# A minibinder for the molybdopterin synthase sulfur carrier subunit

The starting design is a 74-residue helical minibinder that lays its first two helices against the molybdopterin synthase sulfur carrier subunit from Actinomycetota.

Target sequence: MRVAAAALWVDMAVDGIGLLTGRPAGFDREVSPYTGPMAVLRLFASVRVAAGTGKLNIPGNTVGDVLTAASHKFGDEYAGVAANCRVWLNGESADPADAVTDDDEVALLPPVSGG

Starting binder: EPAREEDLKAFLQEMIQAEKRSRETLRELLEWAIAQYGARSVYDMLKEEAQQNPEERELKEEVREELEALLAAQ

Backbone model:
Amino acid sequence: MRVAAAALWVDMAVDGIGLLTGRPAGFDREVSPYTGPMAVLRLFASVRVAAGTGKLNIPGNTVGDVLTAASHKFGDEYAGVAANCRVWLNGESADPADAVTDDDEVALLPPVSGG
Amino acid sequence: EPAREEDLKAFLQEMIQAEKRSRETLRELLEWAIAQYGARSVYDMLKEEAQQNPEERELKEEVREELEALLAAQ
């Protein structure tokens, strides 16, 4: 590995200028050790309450990766609520194996009590 | 109550901006919203959102029409 390439990678991540044509495989400026995509995770209703936030960026190559990373971040109470949620990718029903790219939107919709 | 209305607003804005939703998906999302927030709240919020951003008005009217169809089927 060339030292210059590593330095460019770090500089792009810090500055966000993006002047270099040799941008690594879609790397964004936000995550230095992670080089894959970052999805936007949207959390609603009871799962928003369990997480303490309604929107965040989460790393992952698939919907399943994003969900696993979120569960690690927020802990077991969140994970229990999230496990029962319907999952959407960019407004469409999604499977865990579905691929994620930068700024894809993964949304969790918890079940509504039947009353 | 403010957190509940903010959740609904965020959800509806997300639903309106999704480019690849089918009519069936739109129906499923609206059914969820009705069950979670109540039909009156969903209808009122959609009415308010439909009057903003003229460039999205037709899309917002399509969503409102689907909501009205769902309510009529009940």
């Amino acid at each position: 590995m060339r030292v210059a390439a590593a330095a460019l990678w770090v500089d792009m991540a810090v500055d966000g200028i993006g002047l270099l044509t040799g941008r690594p495989a879609g790397f964004d400026r936000e995550v230095s050790p992670y080089t894959g995509p970052m999805a936007v995770l949207r959390l609603f209703a009871s799962v928003r309450v369990a997480a303490g936030t309604g929107k965040l960026n989460i790393p992952g190559n698939t919907v399943g990766d994003v969900l696993t990373a979120a569960s690690h971040k927020f802990g077991d109470e969140y994970a229990g609520v999230a496990a029962n949620c319907r999952v959407w990718l960019n407004g469409e029903s999604a499977d865990p194996a579905d691929a994620v790219t930068d700024d894809d939107e993964v949304a969790l919709l918890p079940p509504v009590s039947g009353g | 109550e403010p957190a509940r209305e903010e959740d609904l607003k965020a959800f509806l804005q997300e639903m309106i901006q999704a480019e690849k939703r089918s009519r069936e998906t739109l129906r499923e999302l609206l059914e969820w919203a009705i069950a979670q927030y109540g039909a009156r709240s969903v209808y009122d919020m959609l009415k308010e959102e439909a009057q903003q951003n003229p460039e999205e008005r037709e899309l917002k009217e399509e969503v409102r029409e689907e909501l009205e169809a769902l309510l009529a089927a009940q």

On binder helix 1, Asp7 and Glu14 form salt bridges with target Arg48 and Arg42, respectively, while Phe11 rests on target Phe44 and Leu109. On helix 2, Thr25 and Leu29 cover target Trp88, and Trp32 meets target Leu109 and hydrogen-bonds to the backbone of target Pro110. Ala35 and Gln36 reach target Val112 and Ala45.

All structures and binding outcomes here come from computation, not experiment. Each mutant is made from, and compared with, the incumbent, the best design so far. Residues belong to the binder unless marked as the target's.

## Helix 1 and the far end of helix 2

Do Ala3 to Glu, Asp7 to Glu and Ala10 to Gly strengthen the binder's hold? No, predicted binding gets weaker. These helix 1 positions lie near target Arg48, Arg42 and Phe44, but the mutant cannot be placed reliably, so its contacts are unknown. Glycine may loosen the helix.

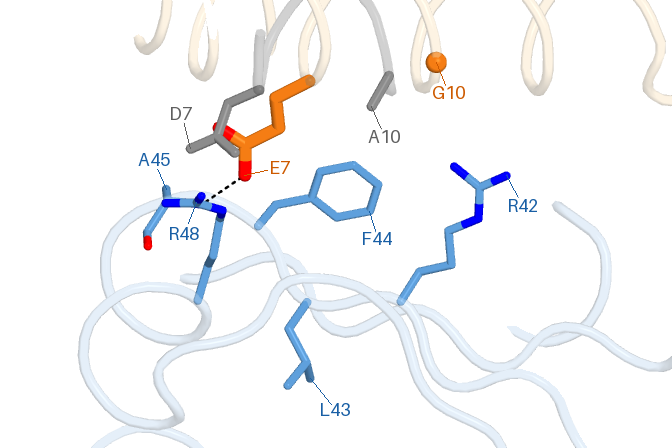
Asp7 to Glu and Ala10 to Gly near target Arg42, Phe44 and Arg48, with old side chains gray, new ones orange and target residues blue. Here and below, any dashes link polar atoms that lie close in one sampled model; some don't hold up in repeat predictions, and the text doesn't count them.

How does predicted affinity change with Ala10 to Glu and Trp32 to Asn? It falls, and no dependable binding arrangement emerges. Asparagine is probably too small and polar to replace tryptophan against target Leu109, while glutamate may be unwelcome beside target Phe44.

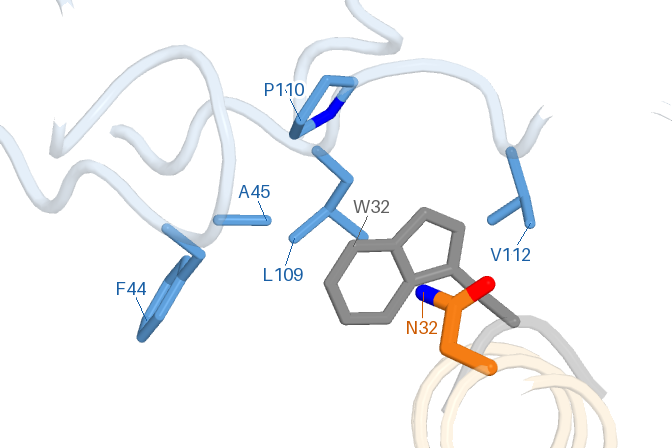
Trp32 to Asn, overlaid on the incumbent's pose, near target Leu109, Pro110 and Val112.

Which way does affinity move with Gln17 to Lys and Arg21 to Lys? Upward, in the prediction, and this mutant becomes the incumbent. Position 17 still has no lasting contact, and Lys21, like the arginine, only grazes the target loop around Gly91 and Glu92. Elsewhere, Met15 settles against target Phe44, Trp88 and Ala107, and Glu14 stops packing against target Glu105, so the benefit may be indirect.

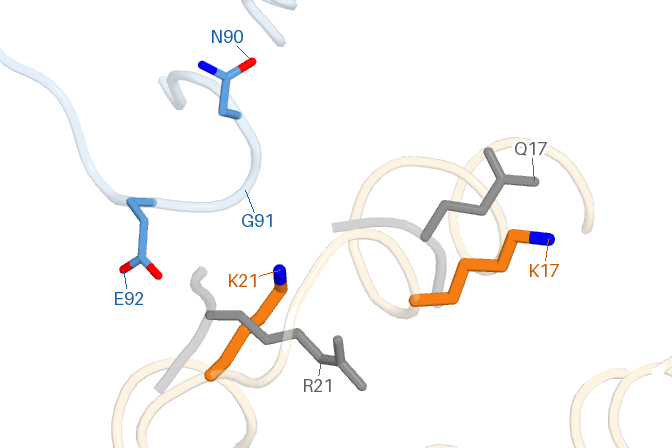
Arg21 to Lys and Gln17 to Lys, with target Asn90, Gly91 and Glu92.

## The strand surface around target Phe44 and Trp88

Are Glu1 to Arg, Ala10 to Leu, Phe11 to Gly and Glu28 to Asp together a gain, a loss or neutral? A large predicted loss, with no trustworthy pose. Glycine removes the ring that covers target Phe44 and Leu109, and the shorter aspartate may not sustain Glu28's salt bridge to target Arg86.

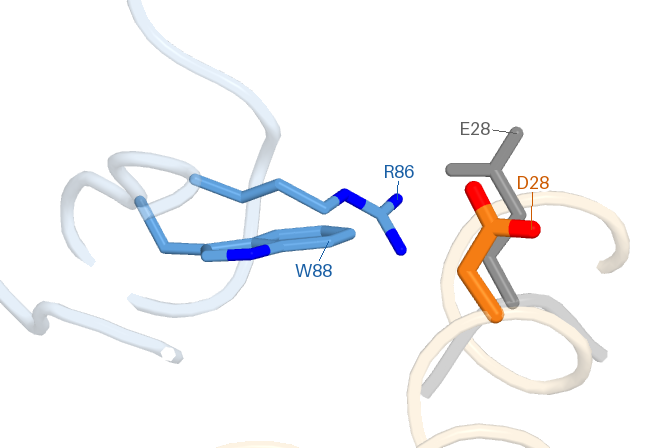
Glu28 to Asp, overlaid on the incumbent's pose, beside target Arg86 and Trp88.

Would a mutant with Asp7 to Glu and Phe11 to Ala outcompete the incumbent? No, it is expected to lose by a wide margin. Its placement is uncertain, so the fate of the salt bridge to target Arg48 is unknown. As in the previous mutant, removing the Phe11 ring plausibly leaves hydrophobic target surface uncovered.

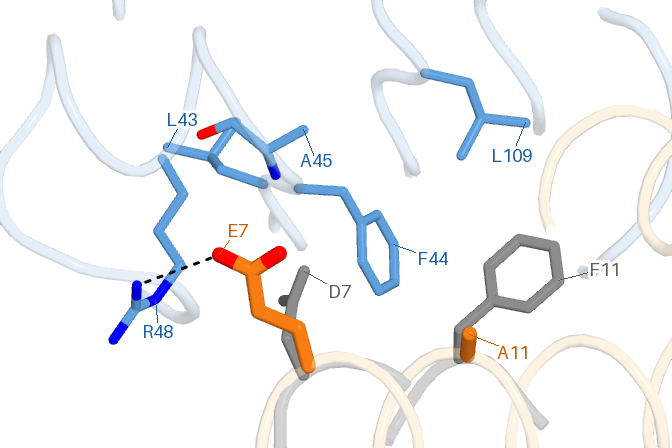
Asp7 to Glu and Phe11 to Ala, with target Phe44, Arg48 and Leu109.

Do Asp7 to Glu, Glu14 to Leu, Thr25 to Ala and Glu66 to Arg strengthen binding? Yes, predicted binding strengthens, and all four carry forward. Leu14 gives up the salt bridge to target Arg42, but packs against target Ala107 and removes a negative charge beside target Glu105, plausibly a good trade.

Glu7 keeps aspartate's contacts and adds packing against target Arg48, Ala25 still meets target Trp88, and Arg66 has no steady partner. Ala10 and Lys17 gain contacts while Met15 loses its own, and no single substitution can take the credit.

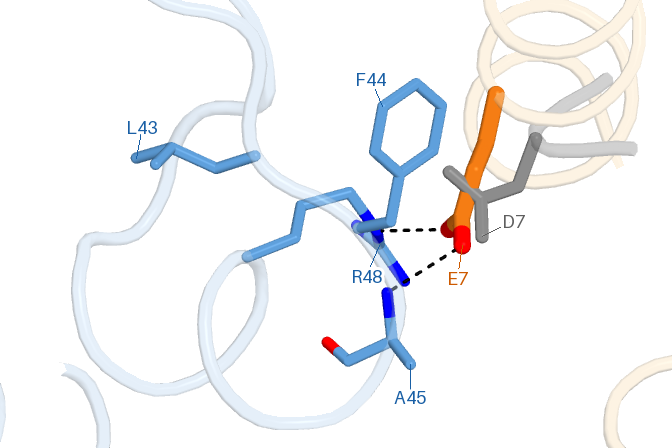
Asp7 to Glu beside target Phe44, Ala45 and Arg48.

What happens to predicted affinity with Leu14 to Phe, Lys21 to Arg and Trp32 to Phe? It falls. Phe14 touches more of the target and Arg21 forms a salt bridge with target Glu92, yet Ala10 leaves target Phe44. Phe32 loses contact with target Ala45 and, lacking tryptophan's ring NH, the hydrogen bond to target Pro110. These losses may outweigh the additions.

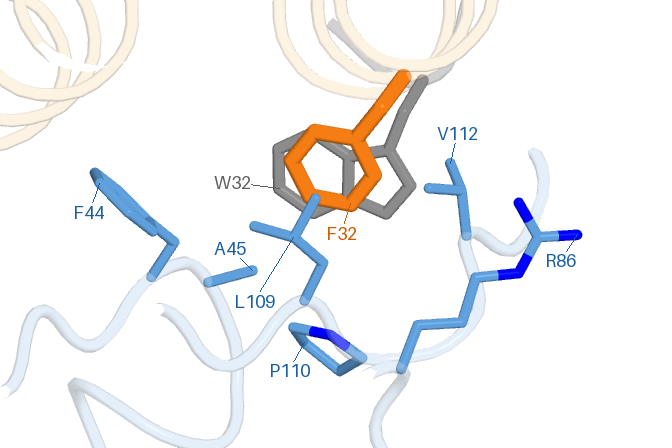
Trp32 to Phe among target Ala45, Leu109, Pro110 and Val112.

In which direction do Glu28 to His, Leu29 to Ile, Ala35 to Lys and Gln36 to Arg move affinity? Sharply downward, as computed. All four helix 2 positions keep their packing partners, but the salt bridge to target Arg86 disappears, Ala25 leaves target Trp88 and Ala10 leaves target Arg42. A more positive helix probably suits this arginine-bearing surface poorly.

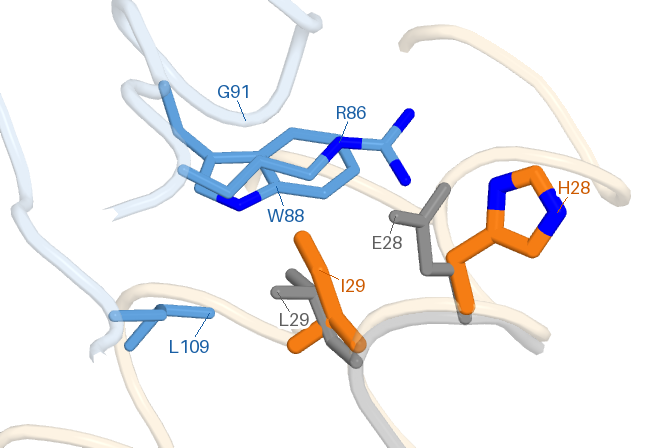
Glu28 to His and Leu29 to Ile, with target Arg86 and Trp88.

## The rim of the site

Do Ala35 to Gly and Leu70 to Ala count as a gain, a loss or neutral? A predicted gain, and both join the incumbent. Gly35 only brushes target Val112, where alanine packed, and Ala10 loses contact with target Arg42. Position 70, on helix 4, has no steady target contact in either form. The contacts do not explain this improvement.

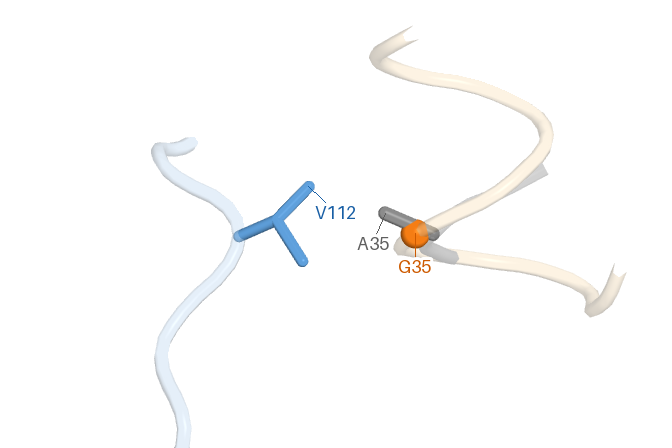
Ala35 to Gly beside target Val112.

Would Ala3 to Glu with Ala18 to Gly outcompete the incumbent? Plausibly not; they are predicted to be evenly matched, and the incumbent stays. Glu3 just reaches target Arg48, while Gly18 mostly gives up contact with target Gly91. Lys21 gains target Asn90 and Ala25 loses target Trp88, so small changes may cancel.

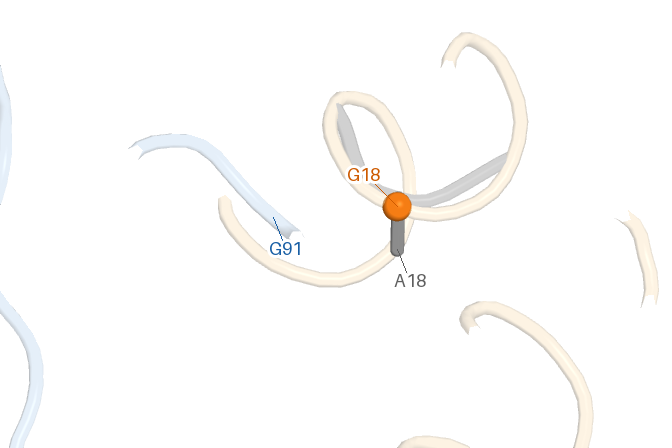
Ala18 to Gly beside target Gly91.

Do Glu7 to Asp and Val42 to Thr tighten the hold on the target? No, modelled binding weakens. Asp7 keeps the same interactions with target Phe44, Ala45 and Arg48, and position 42 stays off the interface, so contacts offer no explanation. Glutamate's longer reach may help, or threonine may unsettle helix 3.

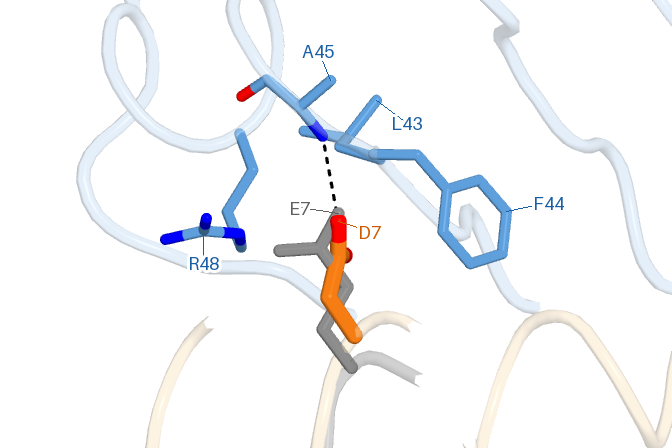
Glu7 to Asp, with target Phe44, Ala45 and Arg48.

## The target's Asn90 loop and hydrophobic patch

How does predicted affinity respond to Lys17 to Asn, Lys21 to Tyr and Ala25 to Val? It falls steeply, and the mutant finds no reliable pose. In the incumbent, Lys17 lies against target Asn90 and Lys21 forms a salt bridge with target Glu92. Tyrosine cannot supply that charge, and valine, a poorer helix former than alanine, may fit less well by target Trp88.

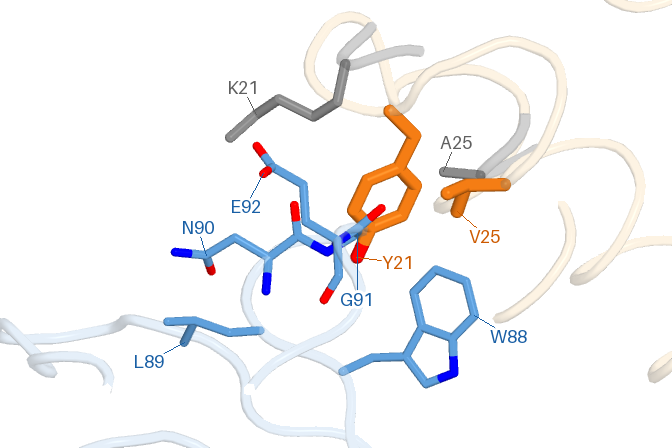
Lys21 to Tyr and Ala25 to Val, overlaid on the incumbent's pose, near target Trp88, Asn90 and Glu92.

Where does affinity go with Ala3 to Glu, Phe11 to Ala and Met15 to Ile? Downward, by prediction. Ala11 still meets target Phe44 but no longer reaches target Leu109, and Trp32 loses target Ala45. Glu3 only skims target Arg48 and position 15 remains without a steady partner, making the missing ring the likeliest cause.

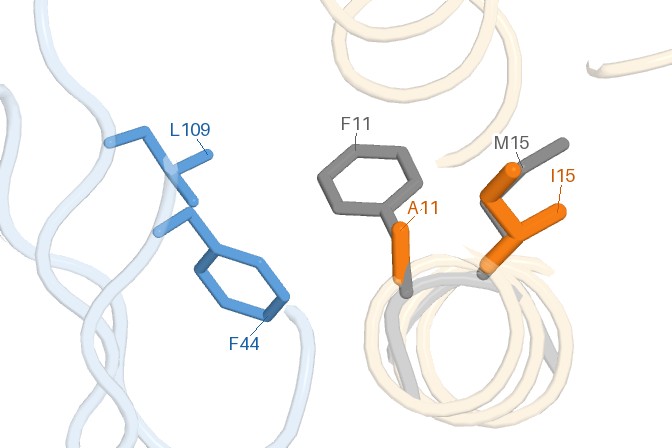
Phe11 to Ala and Met15 to Ile, with target Phe44 and Leu109.

Is the mutant with Pro2 to Glu, Phe11 to Ala, Lys21 to Arg and Gln51 to Glu a gain, a loss or neutral? A computed loss. Ala11 hardly reaches target Phe44, and Trp32 again loses target Ala45. Arg21 trades the salt bridge with target Glu92 for a hydrogen bond to the backbone of target Asn90. Positions 2 and 51 stay off the interface, and a new hydrogen bond from Ala3's backbone to target Arg48 apparently cannot compensate.

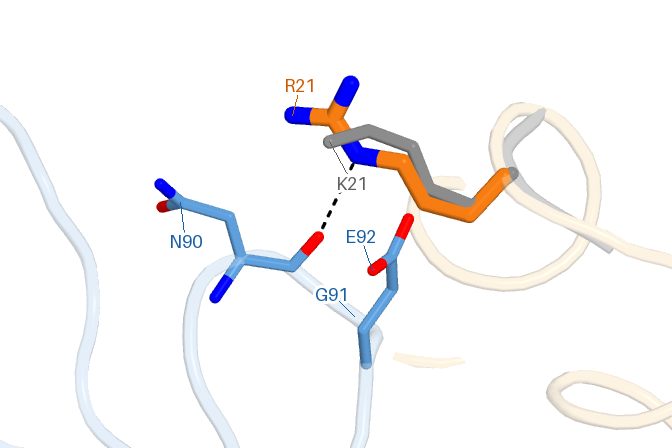
Lys21 to Arg beside target Asn90, Gly91 and Glu92.

Would Phe11 to Ala, Lys21 to Gln, Trp32 to Tyr and Glu62 to Ala beat the incumbent? No, this mutant is predicted to lose. Packing at position 11 nearly vanishes, and neutral Gln21 touches target Glu92 without a salt bridge. Tyr32 keeps target Leu109 and Val112 but loses target Ala45 and Pro110, including the hydrogen bond. Any of these could contribute; position 62 makes no lasting contact.

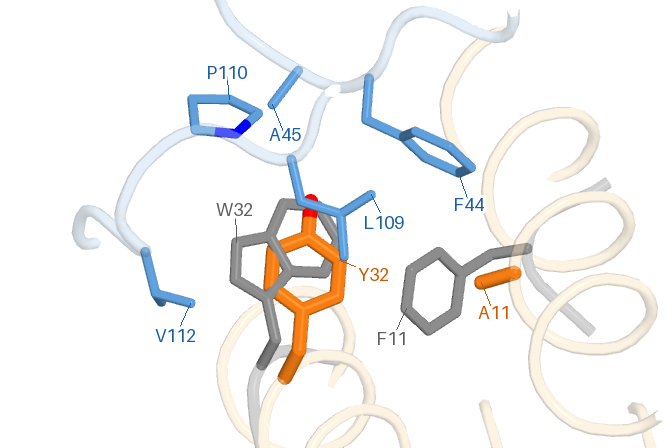
Trp32 to Tyr and Phe11 to Ala, with target Phe44, Leu109, Pro110 and Val112.

## The binder's N-terminal end

Do Ala3 to Glu, Glu5 to Arg and Glu62 to Ala strengthen binding? Yes, modelled binding strengthens, and this mutant becomes the incumbent. Glu3 forms a salt bridge with target Arg48, where alanine had no steady contact, while positions 5 and 62 stay off the interface. The bridge may help, but earlier Glu3 mutants showed neither a bridge nor a gain, so the accompanying substitutions may matter.

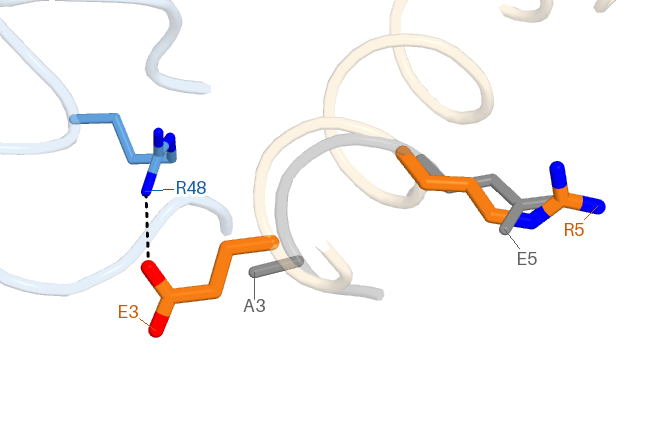
Ala3 to Glu and Glu5 to Arg, with target Arg48.

What do Glu1 to Ser, Met15 to Ile, Gln52 to Arg and Asn53 to Gly do to predicted affinity? It holds about steady, and the incumbent remains. None of these positions has a stable target contact before or after. Glu3 loses its salt bridge to target Arg48 while Lys17 gains one to target Glu105, possibly an even exchange.

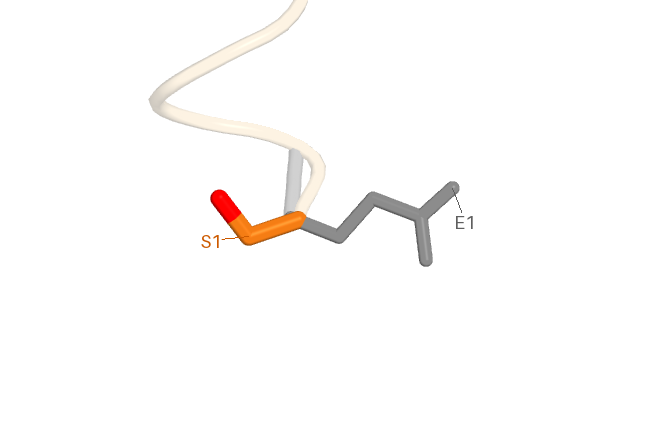
Glu1 to Ser, with no target residue near enough to be drawn.

## The whole interface

The best design is the mutant that added Glu3, Arg5 and Ala62. It also carries Glu7, Leu14, Lys17, Lys21, Ala25, Gly35, Arg66 and Ala70. It is predicted to bind far better than the start, and its interface is modelled with confidence.

Final binder: EPERREELKAFLQLMIKAEKKSREALRELLEWAIGQYGARSVYDMLKEEAQQNPEERELKEAVRERLEAALAAQ

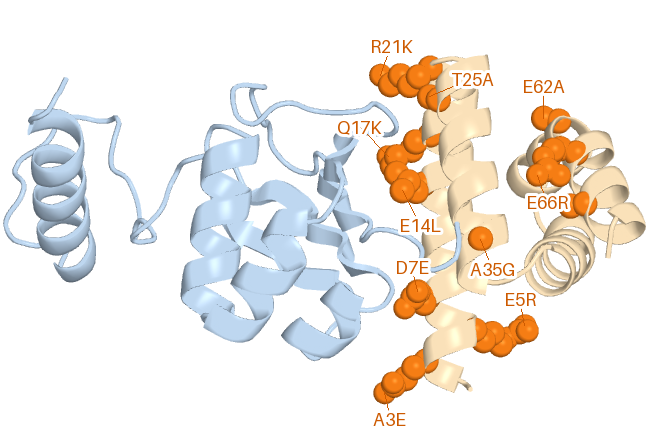
The final complex, with the target pale blue, the binder pale orange and side chains that differ from the start as orange spheres.

The predictions favor a hydrophobic center: Phe11 over target Phe44 and Leu109, Leu14 on target Ala107, and Leu29 on target Trp88. Tryptophan suits position 32, offering both broad packing and a hydrogen bond to the backbone of target Pro110.

Around that center they favor complementary charges: glutamates at 3 and 7 for target Arg48, Glu28 for target Arg86, and lysines at 17 and 21 near target Glu105 and Glu92.

Because substitutions came in groups, individual preferences remain inferences. Still, the predictions argue against shrinking Phe11, replacing Trp32 even with another aromatic residue, shortening or neutralizing Glu28, or removing the charge at position 21.